# Designing a minibinder against an HPt domain-containing protein

The target is an HPt domain-containing protein from unclassified Elusimicrobiota.

Target sequence: MDIAEKVLIQPDPEIRHLVDGYLENVRRDLGAVGRGLEAGDLQKARSVGHILKGTGASFDCGEITRLGGLLEEAAKSGDVAAARDRVQELAAYVLRIEVAPS

Starting binder: SDELEKKLKEKYREFMQAASNGNDSPADLRELVKELIEVAREVLKESGDEKVKKLAKKILKRLKKFMENHDDEFPPADIEELEELIKLLQ

All structures and binding effects here are model predictions, and none is an experimental measurement.

## A binder loop and helix 3

The first design carries D49N, and in simulations of the complex it is predicted to bind about as favorably as the starting binder. Position 49 is in a binder loop, where neither aspartate nor asparagine keeps a steady contact with the target. The lost negative charge probably has no partner to miss it, and the starting binder remains the best design so far.

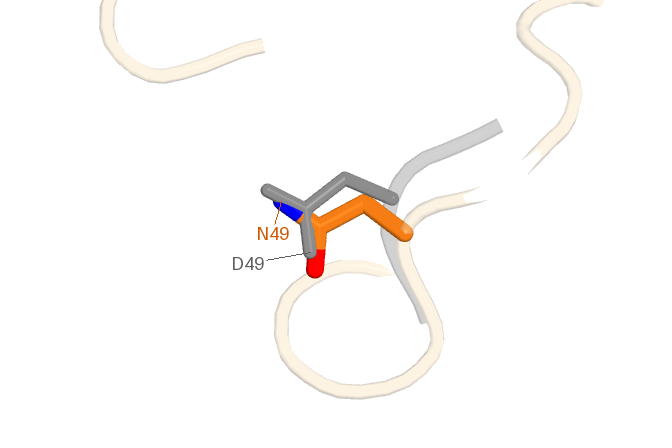
D49N, with the old side chain in gray and the new one in orange; target residues, blue in these close-ups, are too distant to appear here. These views use one predicted model apiece and draw its polar contacts as dashes; only those that persist from model to model count as bonds in the text.

Applied to the best design so far, F66G is predicted to disfavor binding. The binder's F66, in helix 3, rests against target G54, which a glycine only grazes. A glycine on the target leaves its backbone exposed, and an aromatic ring may be a good way to cover it. Binder S20 gains contacts with target N25 and F59, but binder L55 and K58 stop leaning on target E14 and D12, respectively. F66 stays.

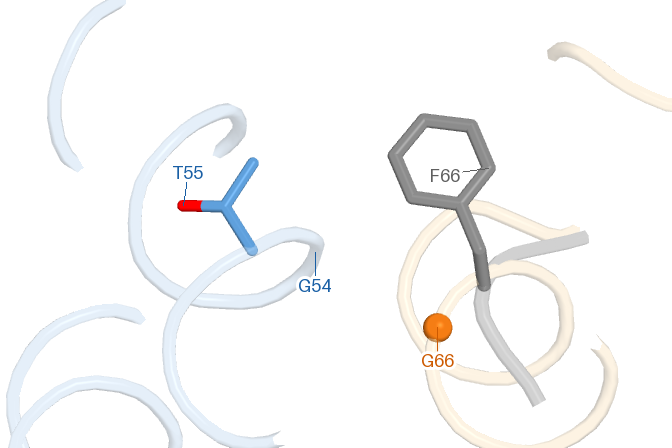
F66G beside target G54 and T55.

## Helix 1 and the surface it faces

Given Y12F, the model expects greatly diminished binding. The binder's Y12, in helix 1, nestles against D12, E14 and I15 in a target loop and hydrogen-bonds to that D12. Phenylalanine keeps the ring but lacks the hydroxyl, which suggests that the hydrogen bond matters a lot. The variant cannot be placed reliably on the target, so its own contacts are unknown.

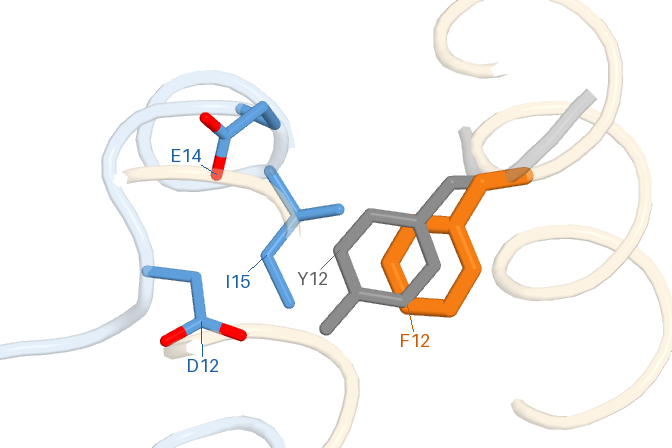
Y12F superimposed on the earlier design's pose, with target D12, E14 and I15.

In simulations, the K9P design is predicted to bind far less favorably than the best design so far. Binder K9 lies against target E14, one turn before Y12 in helix 1. Proline removes that long side chain and cannot donate a backbone hydrogen bond, so it may also distort the helix. With no trustworthy pose for the variant, the two effects can't be separated.

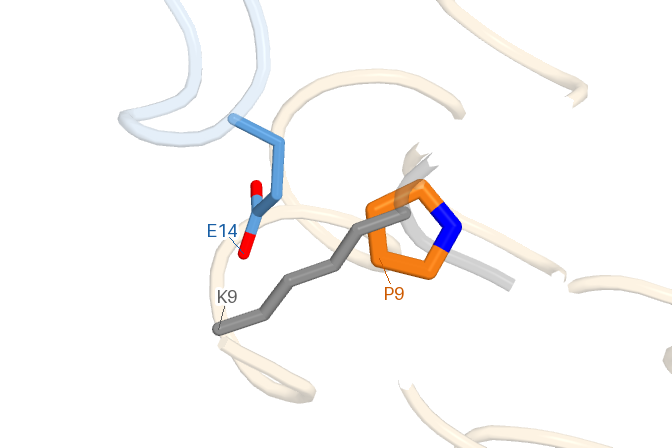
K9P superimposed on the earlier design's pose, with target E14.

A19F, further along helix 1, strongly disfavors binding in the prediction. The binder's alanine only brushes target I51 and T55, which might look like spare room. With phenylalanine, though, the model finds no convincing placement. My guess is that the gap is too small for a ring.

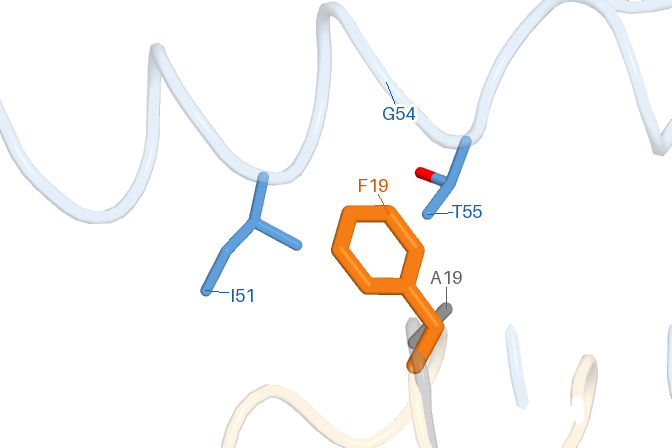
A19F near target I51, G54 and T55.

With K9R, the model expects diminished binding. The arginine keeps the lysine's contact with target E14 and adds a salt bridge to it. Meanwhile, binder K58 loses its own salt bridge to E14, and binder L55 loses touch with that residue. The arginine seems to compete for a glutamate that already has a partner, a good reason to check the neighbors whenever a new bond appears. None of these helix 1 mutations is kept.

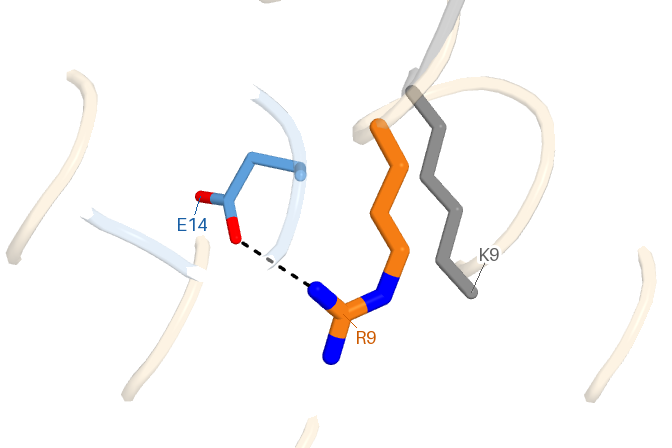
K9R beside target E14.

## The loop after helix 1

The G22L design is computed to bind far more favorably than the best design so far. Glycine at this binder loop position hardly reaches target I51. Leucine settles among target Y22, N25, V26, I51 and T55, and burying a hydrophobic side chain in this partly nonpolar pocket is the likely source of the gain.

Nearby, binder S20 adds a backbone hydrogen bond with target N25 and a contact with target F59, while binder N69 meets target G54. Binder H70 lets go of target H50, and binder L55 of target E14, so those contacts appear expendable. G22L is carried forward as the new best design so far.

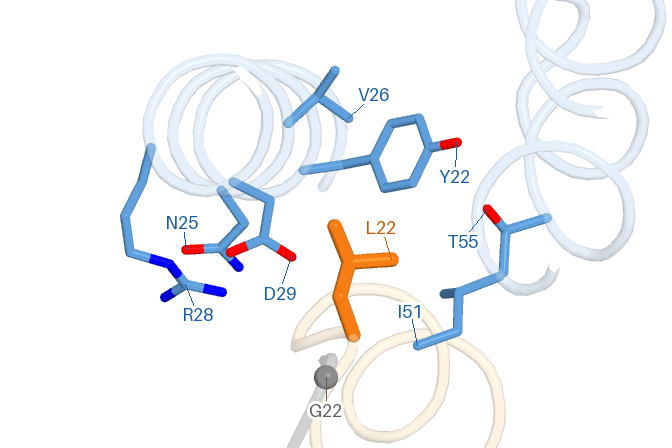
G22L among target Y22, N25, V26, R28, D29, I51 and T55.

## Helices 3 and 1

Applied to this leucine-bearing binder, F66V is predicted to disfavor binding heavily. Valine still touches target G54, but it offers less surface than a ring and is less comfortable in a helix. The changes also reach binder L22, which leaves target Y22 and picks up target S47 and V48, while binder S20 loses both contacts it had just gained. Taken with F66G, this suggests that a large side chain here helps set how the whole binder sits.

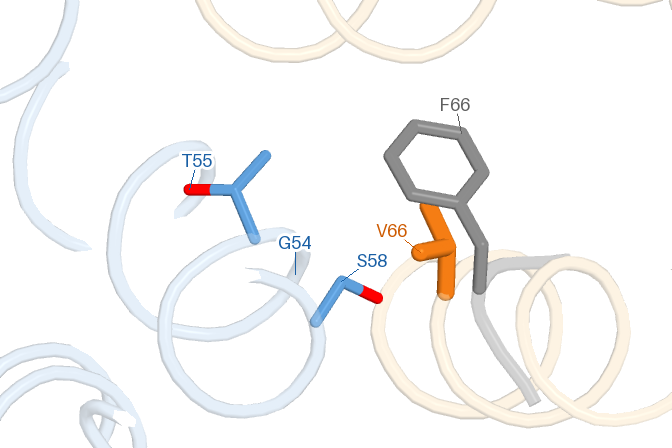
F66V facing target G54, T55 and S58.

Given Y12L, expected binding is sharply diminished, and the model cannot settle on a pose. Leucine is hydrophobic and suits a helix, but its side chain cannot reproduce the tyrosine's hydrogen bond to target D12. As with phenylalanine, nonpolar bulk alone seems insufficient against this acidic loop.

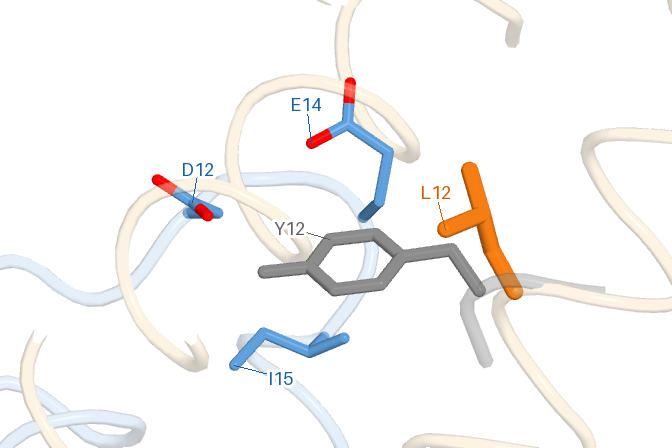
Y12L superimposed on the earlier design's pose, with target D12, E14 and I15.

In simulations, the R62H design is predicted to bind less favorably than the best design so far. Binder R62, in helix 3, forms a salt bridge with target D12. The shorter, mostly neutral histidine keeps only a hydrogen bond there, and binder K58 loses its salt bridge to target E14. Weaker charge pairing probably outweighs the contacts that binder N69 and H70 make with target K53 and H50.

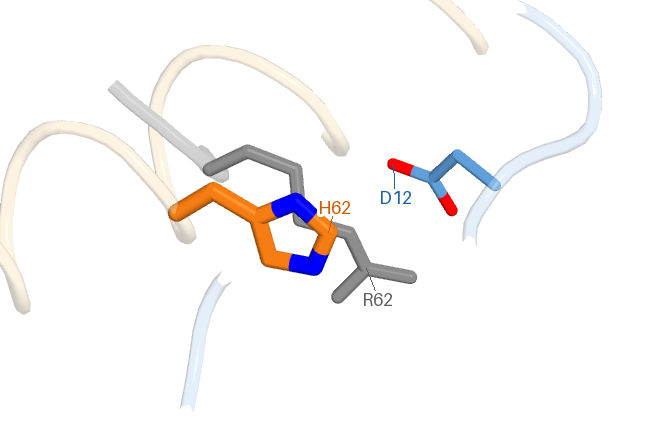
R62H beside target D12.

At the same position, R62W is computed to disfavor binding strongly. Tryptophan gives up target D12 and lies against target S58 instead. Binder K9 gains a salt bridge to target E14, but binder K58 loses one. The results so far fit a preference for a positive partner to D12, with a neutral hydrogen bond as a partial substitute. F66, Y12 and R62 all stay in the binder.

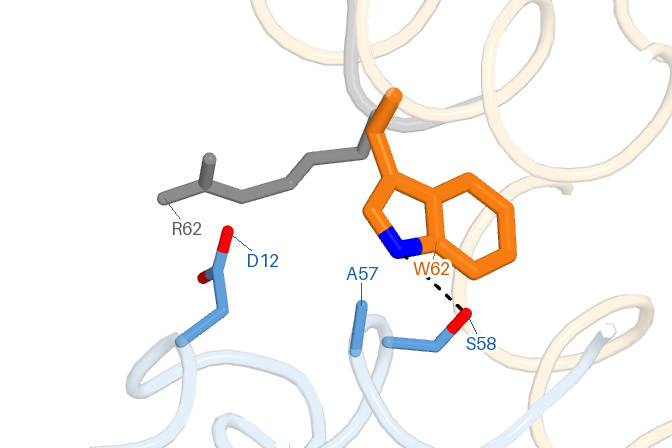
R62W with target D12, A57 and S58.

## The pocket between target Y22 and I51

With L22W, the model expects much diminished binding. Of the pocket residues that the binder's leucine touches, tryptophan keeps only target I51. The broad, rigid ring presumably cannot fit where the branched side chain does. Contacts gained elsewhere, including a hydrogen bond from binder N21 to target N25, don't make up for it.

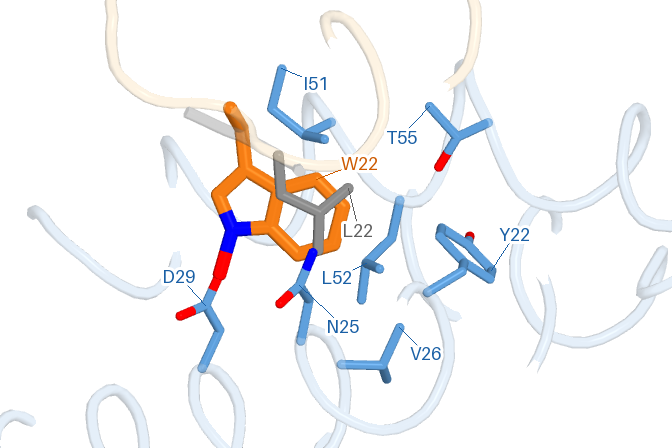
L22W with target Y22, N25, V26, D29, I51, L52 and T55.

The L22P design is predicted to bind far less favorably than the best design so far. Proline just skims target I51, much as the original glycine did, and binder S20 loses its contact with target F59. Proline probably lacks the reach to fill the pocket, and it may constrain the loop as well. The binder keeps L22.

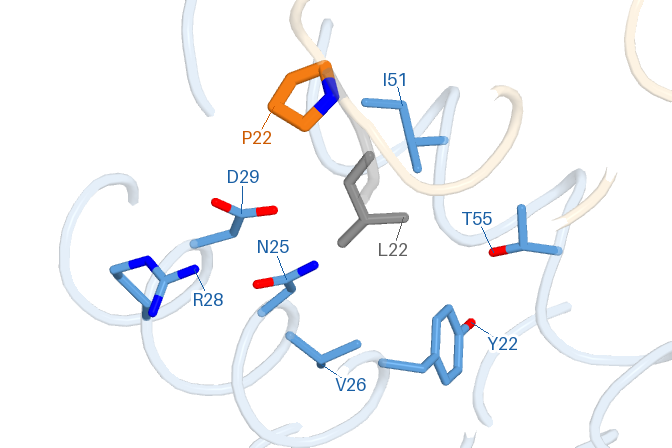
L22P with target Y22, N25, V26, R28, D29, I51 and T55.

## Along helix 1 and into its loop

Applied to the best design so far, Y12K is predicted to disfavor binding severely. A positive charge sounds reasonable next to target D12 and E14, yet no dependable pose emerges. Considering the phenylalanine and leucine results too, I infer that this site needs the tyrosine's combination of a flat ring and a well-placed hydrogen bond donor.

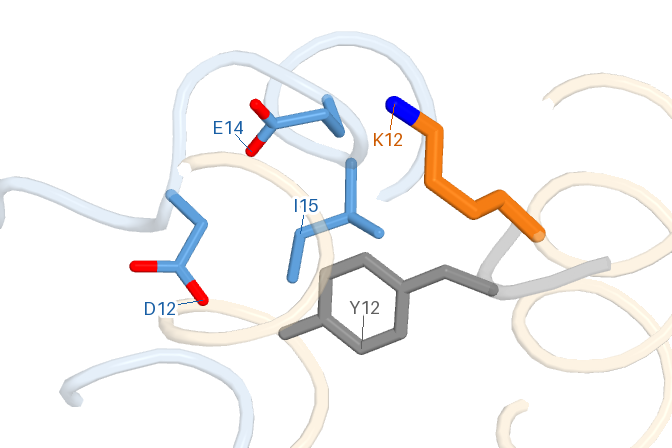
Y12K superimposed on the earlier design's pose, with target D12, E14 and I15.

Given A19G, the model expects substantially diminished binding. Little changes at the site itself: alanine grazes target T55, and glycine grazes T55 and I51. However, binder L22 loses target Y22, N25 and V26, while binder F66 gains target T55. Glycine may loosen the end of helix 1 and with it the loop that presents the leucine. Alongside A19F, this points to a position that needs to be both small and helix-friendly, so A19 stays.

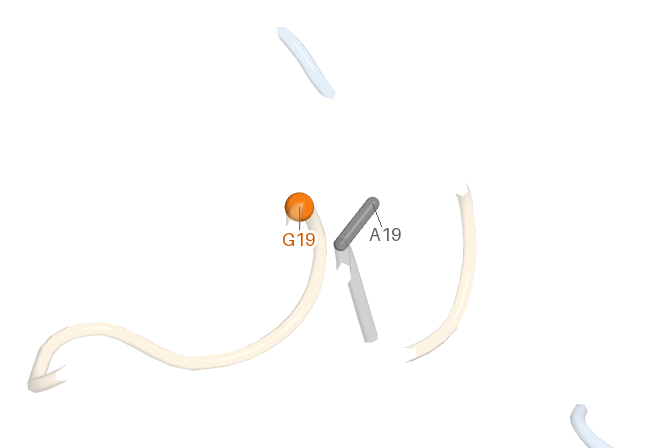
A19G, with no target residue near enough to be shown.

In simulations, the M16A design is predicted to bind more favorably than the best design so far. The binder's methionine, in helix 1, contacts target I15, S58 and F59, and alanine keeps I15 and F59 while dropping S58. Binder N69 also shifts from target G54 to K53. These contacts don't explain the gain by themselves. Possibly methionine is a bit crowded, or its flexible side chain is costly to hold still. M16A joins G22L in the new best design so far.

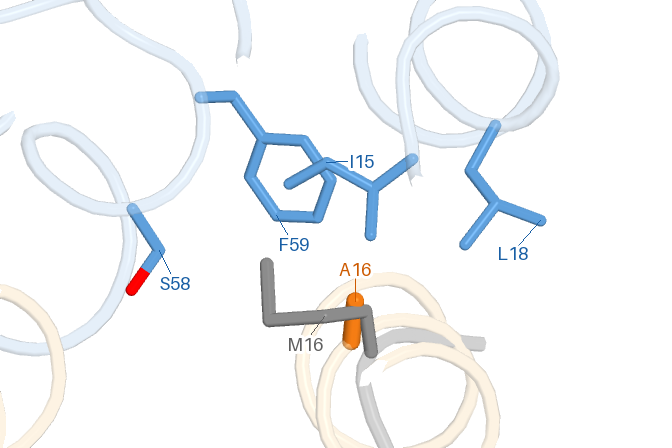
M16A facing target I15, L18, S58 and F59.

Applied to that double mutant, R13K is roughly binding-neutral in the prediction. The binder's arginine, in helix 1, hydrogen-bonds to the backbone of target E14 and lies along target H17. Lysine loses the hydrogen bond but touches both residues, so either long, basic side chain appears to serve. The mutation is not carried forward.

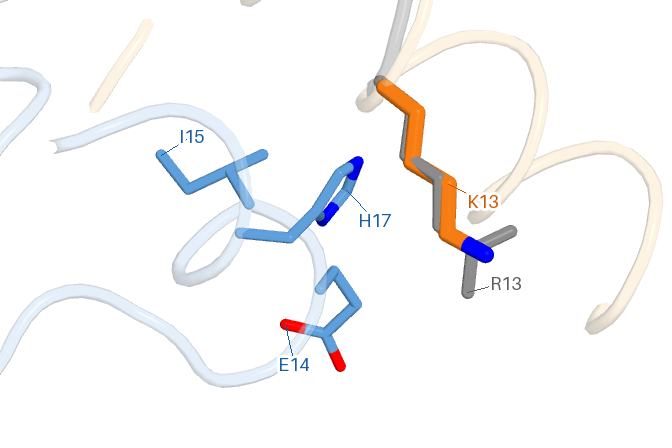
R13K beside target E14, I15 and H17.

With D24L, the model expects essentially unaltered binding. This binder loop position is only two residues from L22, but neither aspartate nor leucine engages the target consistently. A hydrophobic side chain presumably helps only when it has a surface to bury against. D24 stays.

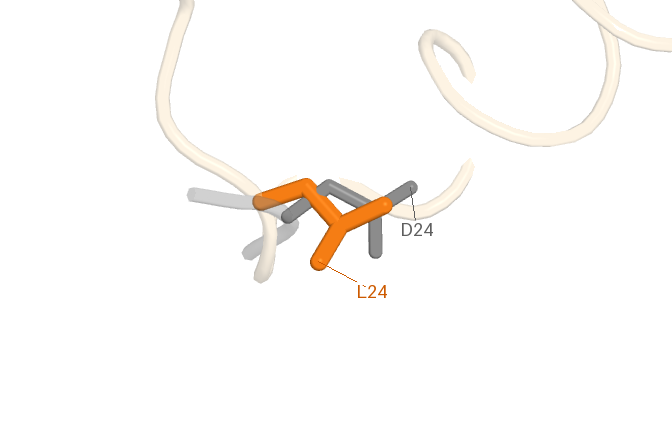
D24L, with no target residue near enough to be shown.

## What the predictions favor at this interface

The best design overall is M16A/G22L. It is predicted to bind far better than the starting binder, and its interface is modelled with confidence.

Final binder: SDELEKKLKEKYREFAQAASNLNDSPADLRELVKELIEVAREVLKESGDEKVKKLAKKILKRLKKFMENHDDEFPPADIEELEELIKLLQ

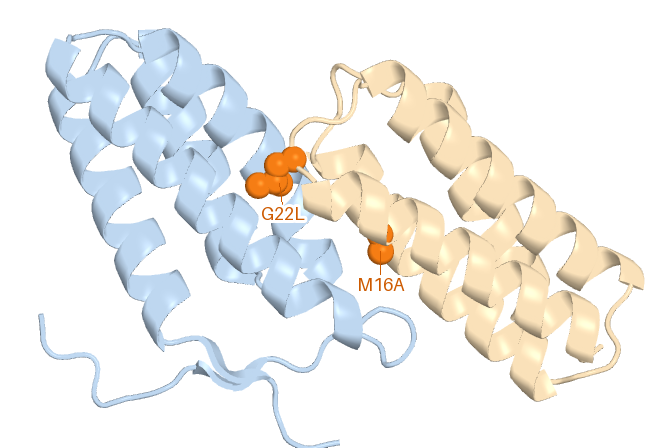
The final complex, with the target in pale blue, the binder in pale orange and the M16A/G22L side chains as orange spheres.

The predictions favor filling the pocket formed by target Y22, N25, V26, I51, L52 and T55 with a medium-sized, branched hydrophobic side chain. Leucine at binder position 22 gives the largest predicted gain, whereas glycine, proline and tryptophan leave most of the pocket untouched. On helix 1, they favor alanine at position 16, facing target I15 and F59, and at position 19, where both more bulk and less are costly.

At the target's acidic loop, they favor tyrosine at binder position 12 and arginine at 62, both engaging target D12. Binder K58 pairs with target D12 and E14 in the final model, although it is never mutated here. Lysine is preferred at binder position 9, while position 13 accepts arginine or lysine. Over target G54, the binder's F66 does better than either smaller replacement.

The things to avoid are replacing binder Y12, putting proline or glycine at the tested helical sites, forcing large rings into positions 19, 22 or 62, and adding a salt bridge at the expense of an existing one. The mutations at binder loop positions 24 and 49, which have no steady hold on the target, make little predicted difference.